# A minibinder on the surface of a Micrococcus acetyltransferase

Let's begin with the surface our binder covers. The target is a RimJ/RimL family N-acetyltransferase from Micrococcus, and the site has two parts: a helical region bearing arginines, and a set of strands where a tryptophan lies among acidic residues.

Here is the target: MTGTARAQLRPLHSDDADAVLEGFRSDPVGMARQGDVSDEASARAYVDRMLESEATDAVAVVDPATDRLIGLVTVVRDEENRSGWFSYWLNSAWRGDAIMARAAATVADAELAEGGLERLELGHRANNPTSGSVARAAGFLHEGTQRGHFLIDGRRQDVHLYGRLPSDPQPAEKVRPLPWASDERPWSGR

And here is the starting minibinder, 63 residues long: SDEEAVEKFYRMLVEGKSEPAIVAIMLDSEPNLKEVLERLKQKLKEEGKESPESAFVFRALLR

Predicted structure:
């Protein structure tokens, strides 16, 4: 064995709130669009909203040694269209070894193969190129650019849009899947 | 109030301060969801601010 996986996947759990707060605090500027999480109460509200949402698949990226959440992949489902809006983040202390890209690719594969979705979508602002790099590594294809879509700090920002279909090419071999901690999935029983 | 919620989510969508997935998740927890969604959709339409992101949020929550 050349190495132990540095991360694995499981559904988000109600006791993940402290680790979520740690993730938001690790990079307040980079996490700003992921939610308004600044203290224990807002972290609990964040986790509770995700767990209560019937439209949301929330997948924790966890440290295999401790089962502590280090990141999240979120898919908000449009059930009528069988499509999902993809988003993701990783605690800044755990960035590296392609963890985010591998997590995103693994969840995308599972949603399209077993989650009942036939299309995944995401967008990112041009000033967040790392999100685009993760998307491309996870097998998402660029589909367009909303030129000057947002006015942010007095400047127009482009938004790049991506999609992934079951028929699209698989992610590159170097983006090896992450293991799941169990057979439990957020979309079970859907 | 419903009016306050509509204004909050309008700004979140139009100003690009939150990911569309987060907007959908937060909006899904509103106590008066159907009224807030209906008014938010109308406000975006009247002000010419409809987008692929807002269309996704509505599709995820209205059926």
């Amino acid at each position: 064995m050349t190495g132990t996986a540095r991360a694995q996947l499981r559904p988000l759990h109600s006791d993940d709130a402290d680790a979520v707060l740690e993730g938001f605090r690790s990079d307040p500027v980079g996490m700003a669009r992921q939610g308004d999480v600044s203290d224990e109460a807002s972290a609990r509200a964040y986790v509770d909203r995700m767990l209560e949402s019937e439209a949301t698949d929330a997948v924790a990226v966890v440290d295999p040694a401790t089962d502590r959440l280090i990141g999240l992949v979120t898919v908000v489902r449009d059930e009528e269209n069988r499509s999902g809006w993809f988003s993701y983040w990783l605690n800044s202390a755990w960035r590296g070894d392609a963890i985010m890209a591998r997590a995103a690719a693994t969840v995308a594969d599972a949603e399209l193969a077993e989650g009942g979705l036939e299309r995944l979508e995401l967008g990112h602002r041009a000033n967040n190129p790392t999100s685009g790099s993760v998307a491309r590594a996870a097998g998402f294809l660029h589909e367009g650019t909303q030129r000057g879509h947002f006015l942010i700090d007095g400047r127009r920002q482009d938004v790049h849009l991506y999609g992934r279909l079951p028929s699209d090419p698989q992610p590159a071999e170097k983006v090896r899947p992450l293991p799941w901690a169990s057979d439990e999935r957020p979309w079970s029983g859907r | 109030s419903d009016e306050e919620a509509v204004e909050k989510f309008y700004r979140m969508l139009v100003e690009g301060k939150s990911e569309p997935a987060i907007v959908a998740i937060m909006l899904d927890s509103e106590p008066n969801l159907k009224e807030v969604l209906e008014r938010l959709k109308q406000k975006l339409k009247e002000e010419g601010k409809e987008s692929p992101e807002s269309a996704f949020v509505f599709r995820a929550l209205l059926r």

All the structures and outcomes we discuss are computed, and none has been confirmed by experiment.

At the outset, a binder loop meets target Arg33, binder helix 2 lies along target Arg49 and Met50, and binder helix 4 covers target Trp85. Every mutation is in the binder, and each mutant is compared with its parent, the best design up to that point.

## Helix 2 and the loops

We start with Ile22→Glu, where the isoleucine rests against target Gln34. This mutant's predicted binding parallels the parent's, so we keep the parent. The glutamate touches target Gln34 and Gly35 and forms a salt bridge with Arg49, a gain perhaps offset by the cost of drawing a charge out of water.

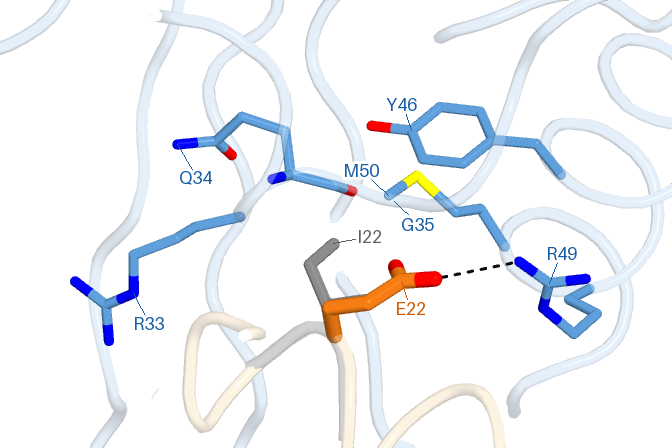
Ile22→Glu, with the old side chain gray, the new one orange, and target residues including Gln34, Gly35 and Arg49 blue. These views use one predicted model apiece and draw its polar contacts as dashes; the discussion ignores those that don't recur across predictions.

Next comes Lys17→Arg/Glu30→Asp/Lys49→Gln, all in binder loops. Lys17 grazes target Ala32 and Arg33, and the other two make no lasting contact. When these mutations are introduced, predicted binding is greatly improved, and this becomes the parent. The three new residues engage the target no more than the old ones did. Elsewhere, binder Pro52 replaces Pro20 against target Trp85, and binder Phe56 gains target Ser83 and Glu121, while target Val76 loses binder Ala21 and Phe56. Helix 4 may sit better, but we cannot credit any single mutation.

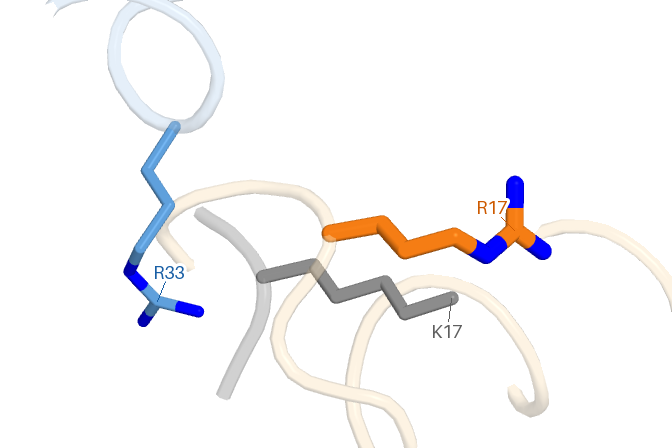
Lys17→Arg near target Arg33.

Now we evaluate Ile25→Lys in helix 2, where the isoleucine nestles against target Arg49, Met50 and Val76. This binder is predicted to bind far more weakly than the parent. The lysine finds no stable partner, and binder Ile22, Ser29 and Val57 lose contacts too. A charge probably fits poorly on this greasy patch beside an arginine.

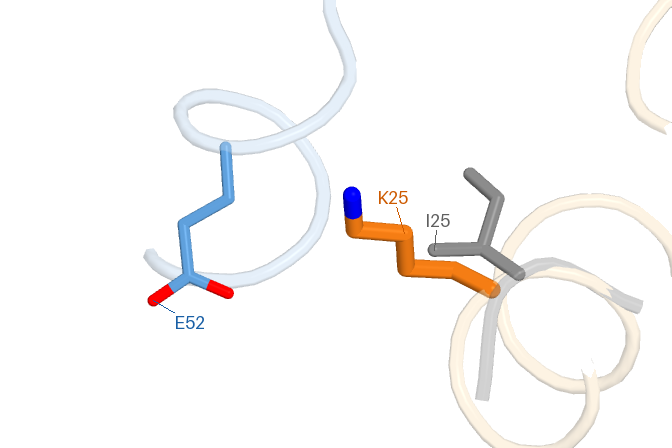
Ile25→Lys, with the old binder laid onto the new pose and target Glu52 drawn.

We return to Ile22→Glu on the current parent, whose isoleucine still touches target Gln34. Per the model, binding moves upward, and we carry the mutation forward. The glutamate again meets target Gln34 and Gly35 and pairs with Arg49. These contacts alone cannot explain the different outcome, which suggests that a mutation's value depends on its background.

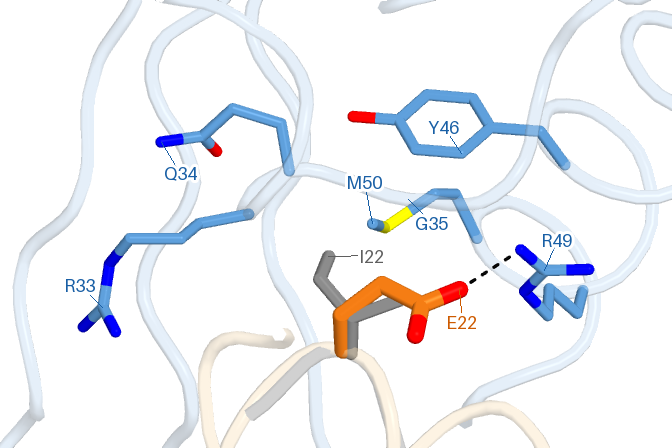
Ile22→Glu among target Gln34, Gly35 and Arg49.

## Helix 4 and the target's strands

Glu53→Met replaces a glutamate that leans on target Trp85. In predicted binding, this mutant falls far short of the parent. The methionine keeps that contact and adds target Phe150, but binder Pro52 comes off the tryptophan. The added contact may come at the expense of a more useful one.

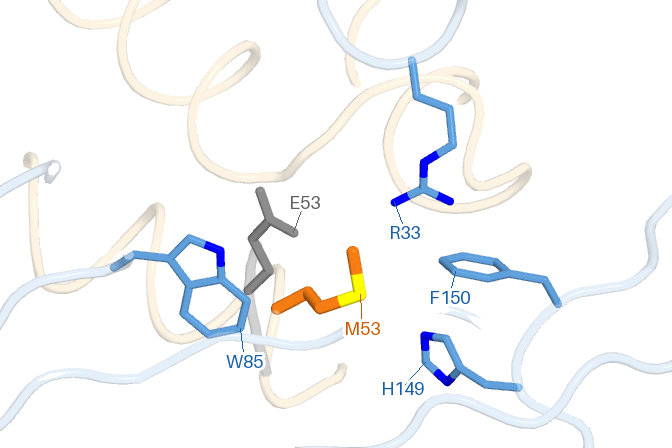
Glu53→Met with target Arg33, Trp85, His149 and Phe150.

Further along, binder Arg59 forms a salt bridge with target Asp78. When Arg59→Gln is introduced, computed binding is essentially unchanged, and the parent stays. The glutamine has no persistent contact, so the bridge seems to contribute little, as is common for ion pairs exposed to water.

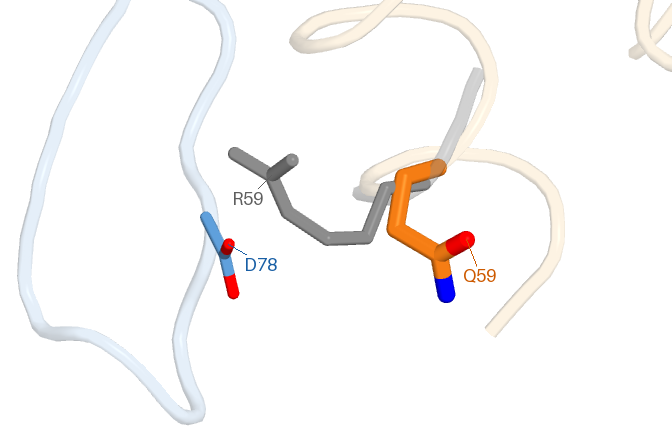
Arg59→Gln beside target Asp78.

Consider Pro52→Gln, where the proline fits against target Trp85, Gln146 and Leu161. This binder is expected to bind much more weakly than the parent. The glutamine only brushes the latter two, and binder Val57 loses target Val76 and Trp85, although binder Asp28 gains hydrogen bonds to target Ser53 and Glu54. The compact ring likely helps seat helix 4.

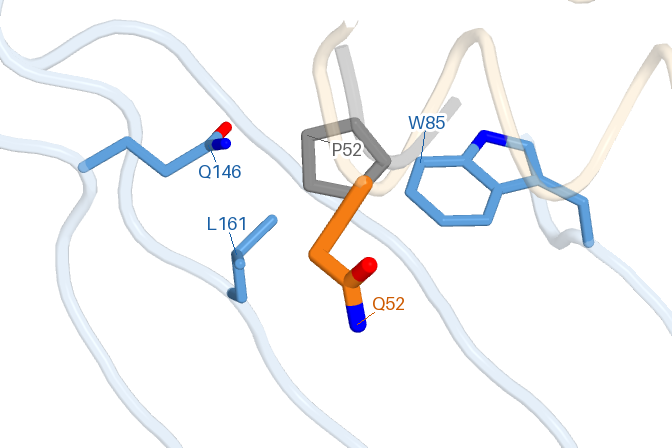
Pro52→Gln with target Trp85, Gln146 and Leu161.

## The flanks of the interface

Ser29→Asp changes a helix 2 serine lying against target Arg49. Modelled binding moves sharply downward from the parent's. The aspartate still touches that arginine, but it also sits near target Glu52, and repulsion is the likely cause. Before pairing a charge, we need to look at all its neighbours.

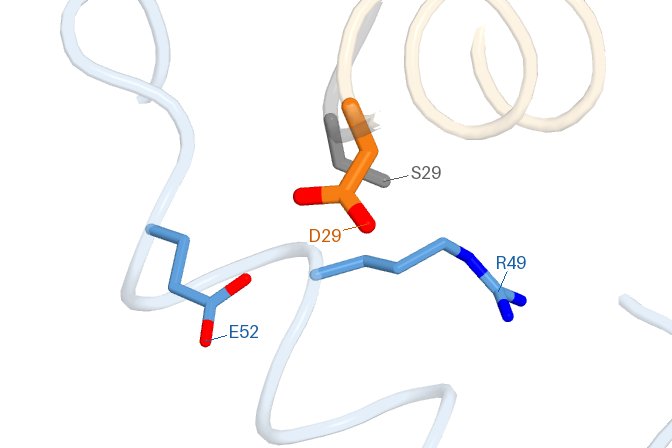
Ser29→Asp near target Arg49 and Glu52.

In helix 1, Glu15→Val replaces a residue that just skims target Leu151 and Ile152. This mutant's predicted binding underperforms the parent's. The valine skims only Leu151, while binder Ser51 gains target Phe150. The contacts offer little explanation, though valine's low helix propensity could matter.

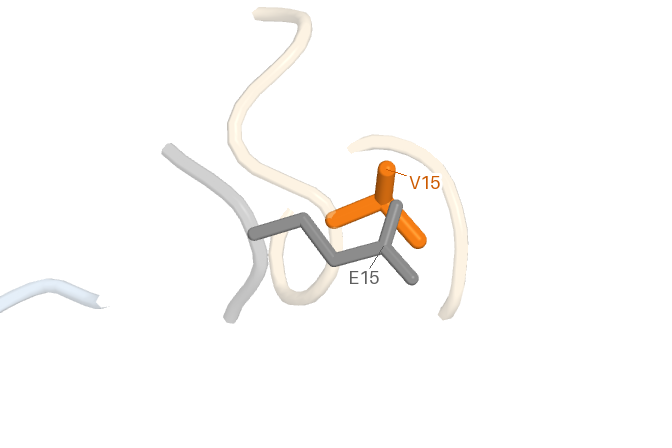
Glu15→Val, with no target residue close enough to be drawn.

## Around target Arg33 and Arg49

Arg17→Lys/Ser29→Asn/Phe56→Ser spans the site. Binder Arg17 grazes target Ala32 and Arg33, Ser29 meets target Arg49, and Phe56 spreads over target Asp78, Ser83, Gly84, Trp85 and Glu121. With these introduced into the parent, predicted binding is greatly weakened, and the binder can no longer be placed reliably. Losing the aromatic ring is a plausible cause, but this mutant does not isolate it.

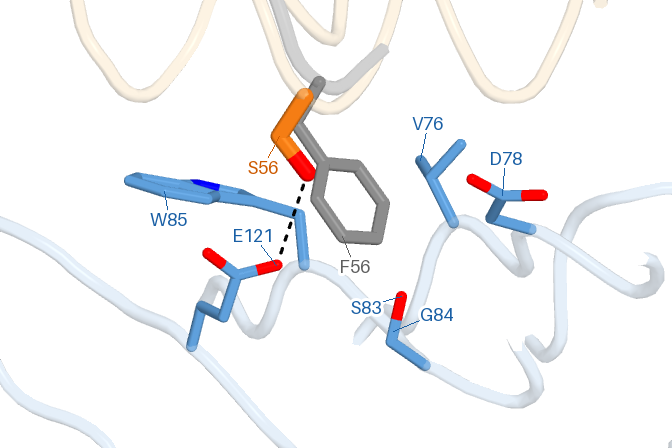
Phe56→Ser with target Val76, Asp78, Ser83, Gly84, Trp85 and Glu121.

We next evaluate Gly16→Ile, at a loop glycine whose backbone hydrogen-bonds to target Arg33. This binder is predicted to bind far more weakly than the parent, and its position on the target becomes uncertain. The loop may need glycine's small size or its freedom to adopt unusual backbone angles.

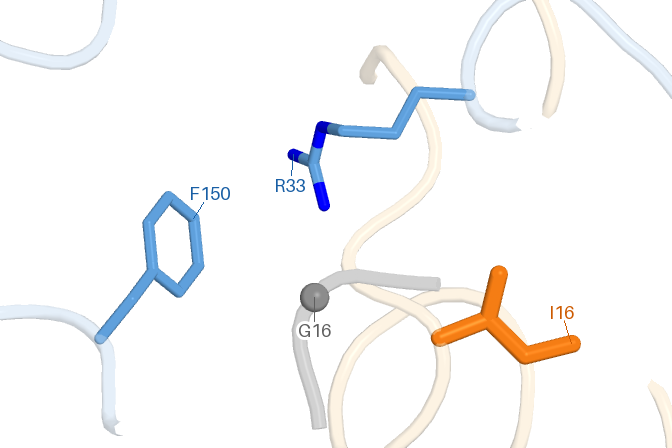
Gly16→Ile with target Arg33 and Phe150.

Now take Glu19→Trp/Met26→Ile/Arg59→Asn. In the binder loop, Glu19 lies along target Arg33, making a salt bridge and a backbone-to-backbone hydrogen bond. Met26 touches target Arg49, and Arg59 pairs with target Asp78. Per the model, binding drops steeply relative to the parent. The tryptophan touches target Arg33 and Gln34 but makes neither polar interaction, the isoleucine keeps target Arg49, and the asparagine has no regular partner. Since losing the Arg59 bridge was tolerated earlier, suspicion falls on position 19, though the other mutations may contribute.

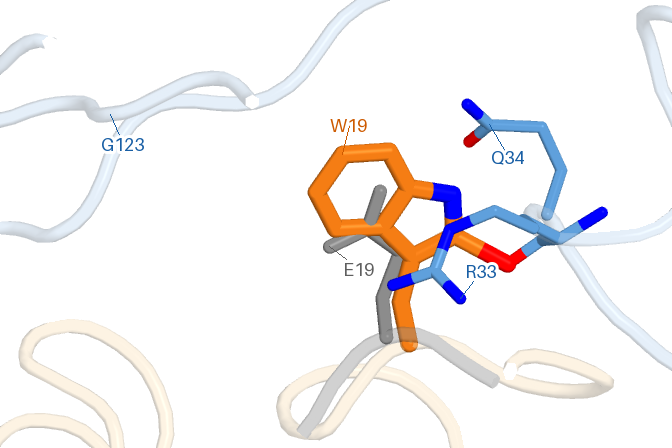
Glu19→Trp with target Arg33, Gln34 and Gly123.

Met26→Phe changes only that helix 2 methionine resting on target Arg49. This mutant outperforms the parent in predicted binding and takes its place. The phenylalanine has the same partner, so the gain may reflect a better fit, since a flat ring can lie snugly along an arginine.

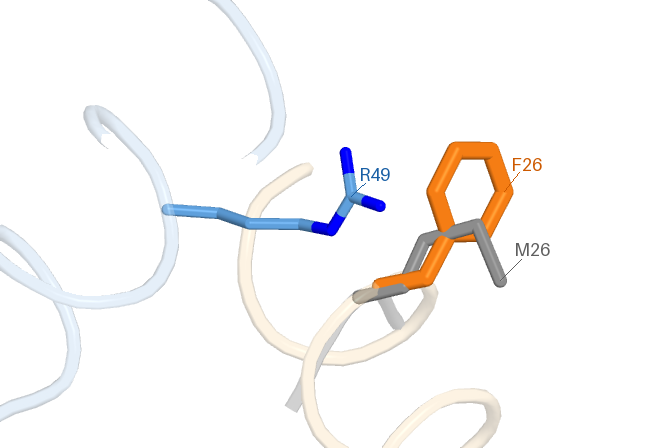
Met26→Phe beside target Arg49.

In this parent, Gly16 makes only glancing contact with target Arg33 and Arg125. When Gly16→Ala is introduced, computed binding is much weakened, and no dependable placement emerges. Even a methyl group appears too much, which, together with the isoleucine result, suggests a tight space or a backbone shape suited to glycine.

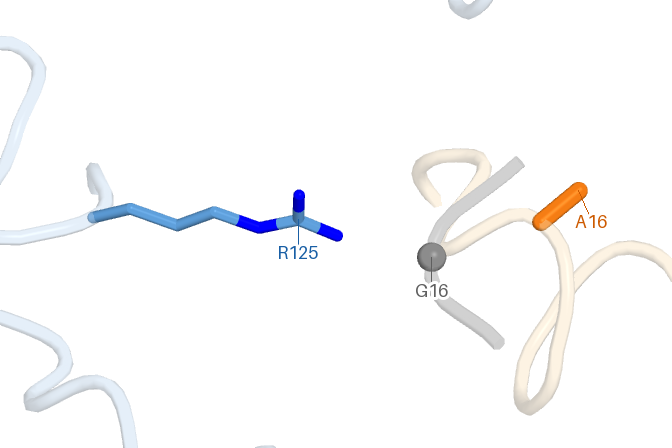
Gly16→Ala, with the mutant laid onto the parent's pose and target Arg125 drawn.

Then we evaluate Phe26→Arg, replacing the ring on target Arg49. This binder is expected to bind more weakly than the parent. The new arginine keeps the contact, and binder Ile25 gains target Val76, but two positive charges now lie close together and presumably repel.

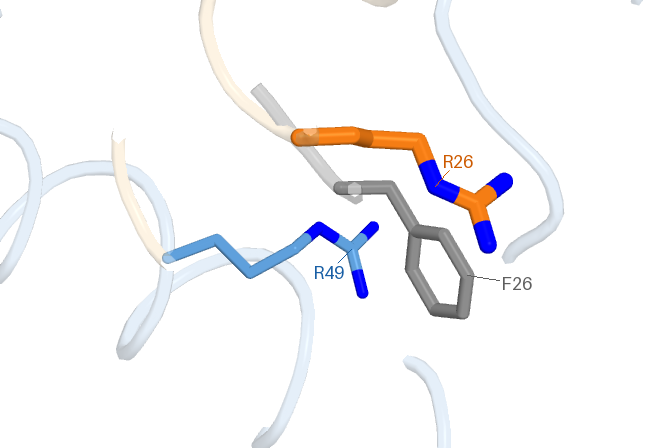
Phe26→Arg beside target Arg49.

Glu19→Val changes the loop glutamate that holds target Arg33 by both side chain and backbone. Modelled binding moves far below the parent's. The placement is too uncertain for us to read contacts, but valine cannot form a salt bridge, and its branching may also distort the loop.

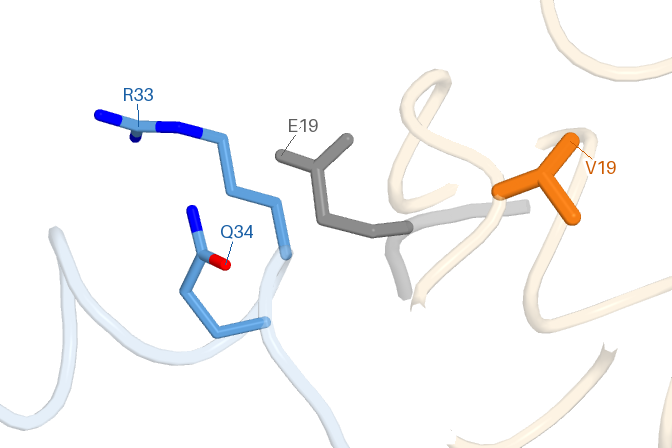
Glu19→Val with target Arg33 and Gln34.

Glu19→Gly exchanges the same partner of target Arg33 for the smallest residue. This mutant's predicted binding underperforms the parent's. Glycine retains the backbone hydrogen bond while losing the salt bridge and side-chain packing. That surviving bond may be why the loss is smaller than with valine. Binder Met12 also gains a contact with target Asp36.

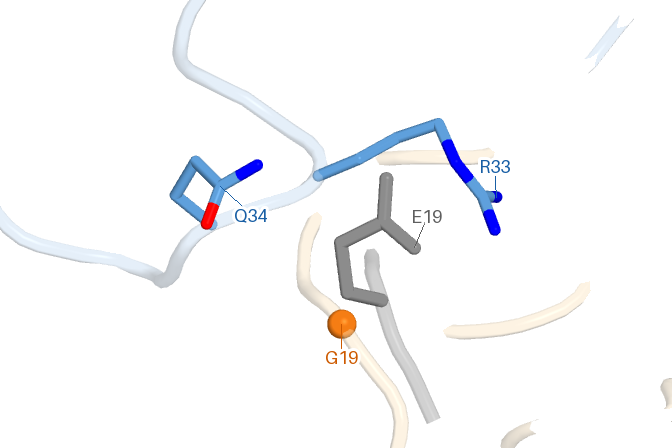
Glu19→Gly with target Arg33 and Gln34.

## The whole interface

The best design carries Lys17→Arg/Ile22→Glu/Met26→Phe/Glu30→Asp/Lys49→Gln. It is predicted to bind far better than the starting design, with a confidently modelled interface.

Here is its sequence: SDEEAVEKFYRMLVEGRSEPAEVAIFLDSDPNLKEVLERLKQKLKEEGQESPESAFVFRALLR

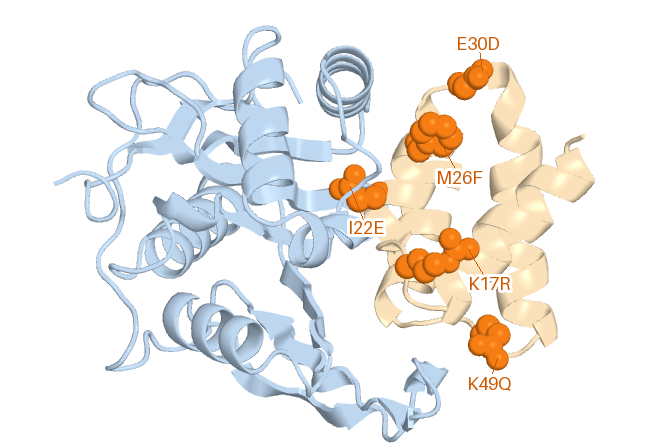
The final complex, with the target pale blue, the binder pale orange, and side chains that differ from the start as orange spheres.

So what does this target want? At target Arg33, the predictions favor a binder loop with glycine at 16 and a glutamate at 19 that pairs through both backbone and side chain. Along helix 2, they favor hydrophobic Ile25 against target Arg49 and Met50, and an aromatic ring at 26. Binder Glu22 helps in the later background, although in the final structure it touches target Gln34 without the salt bridge.

Over target Trp85, the favored designs keep compact Pro52, Glu53, aromatic Phe56 and hydrophobic Val57, though the last two are never tested alone. Binder Arg59 and Arg63 pair with the acidic edge at target Asp78, but the Arg59 bridge appears dispensable.

The predictions argue against positive charge at binder positions 25 and 26, negative charge at 29, valine at 15 or 19, and a side chain at 16. They also disfavor glutamine at 52 and methionine at 53, both of which cost helix 4 some of its modelled contact with the target's tryptophan.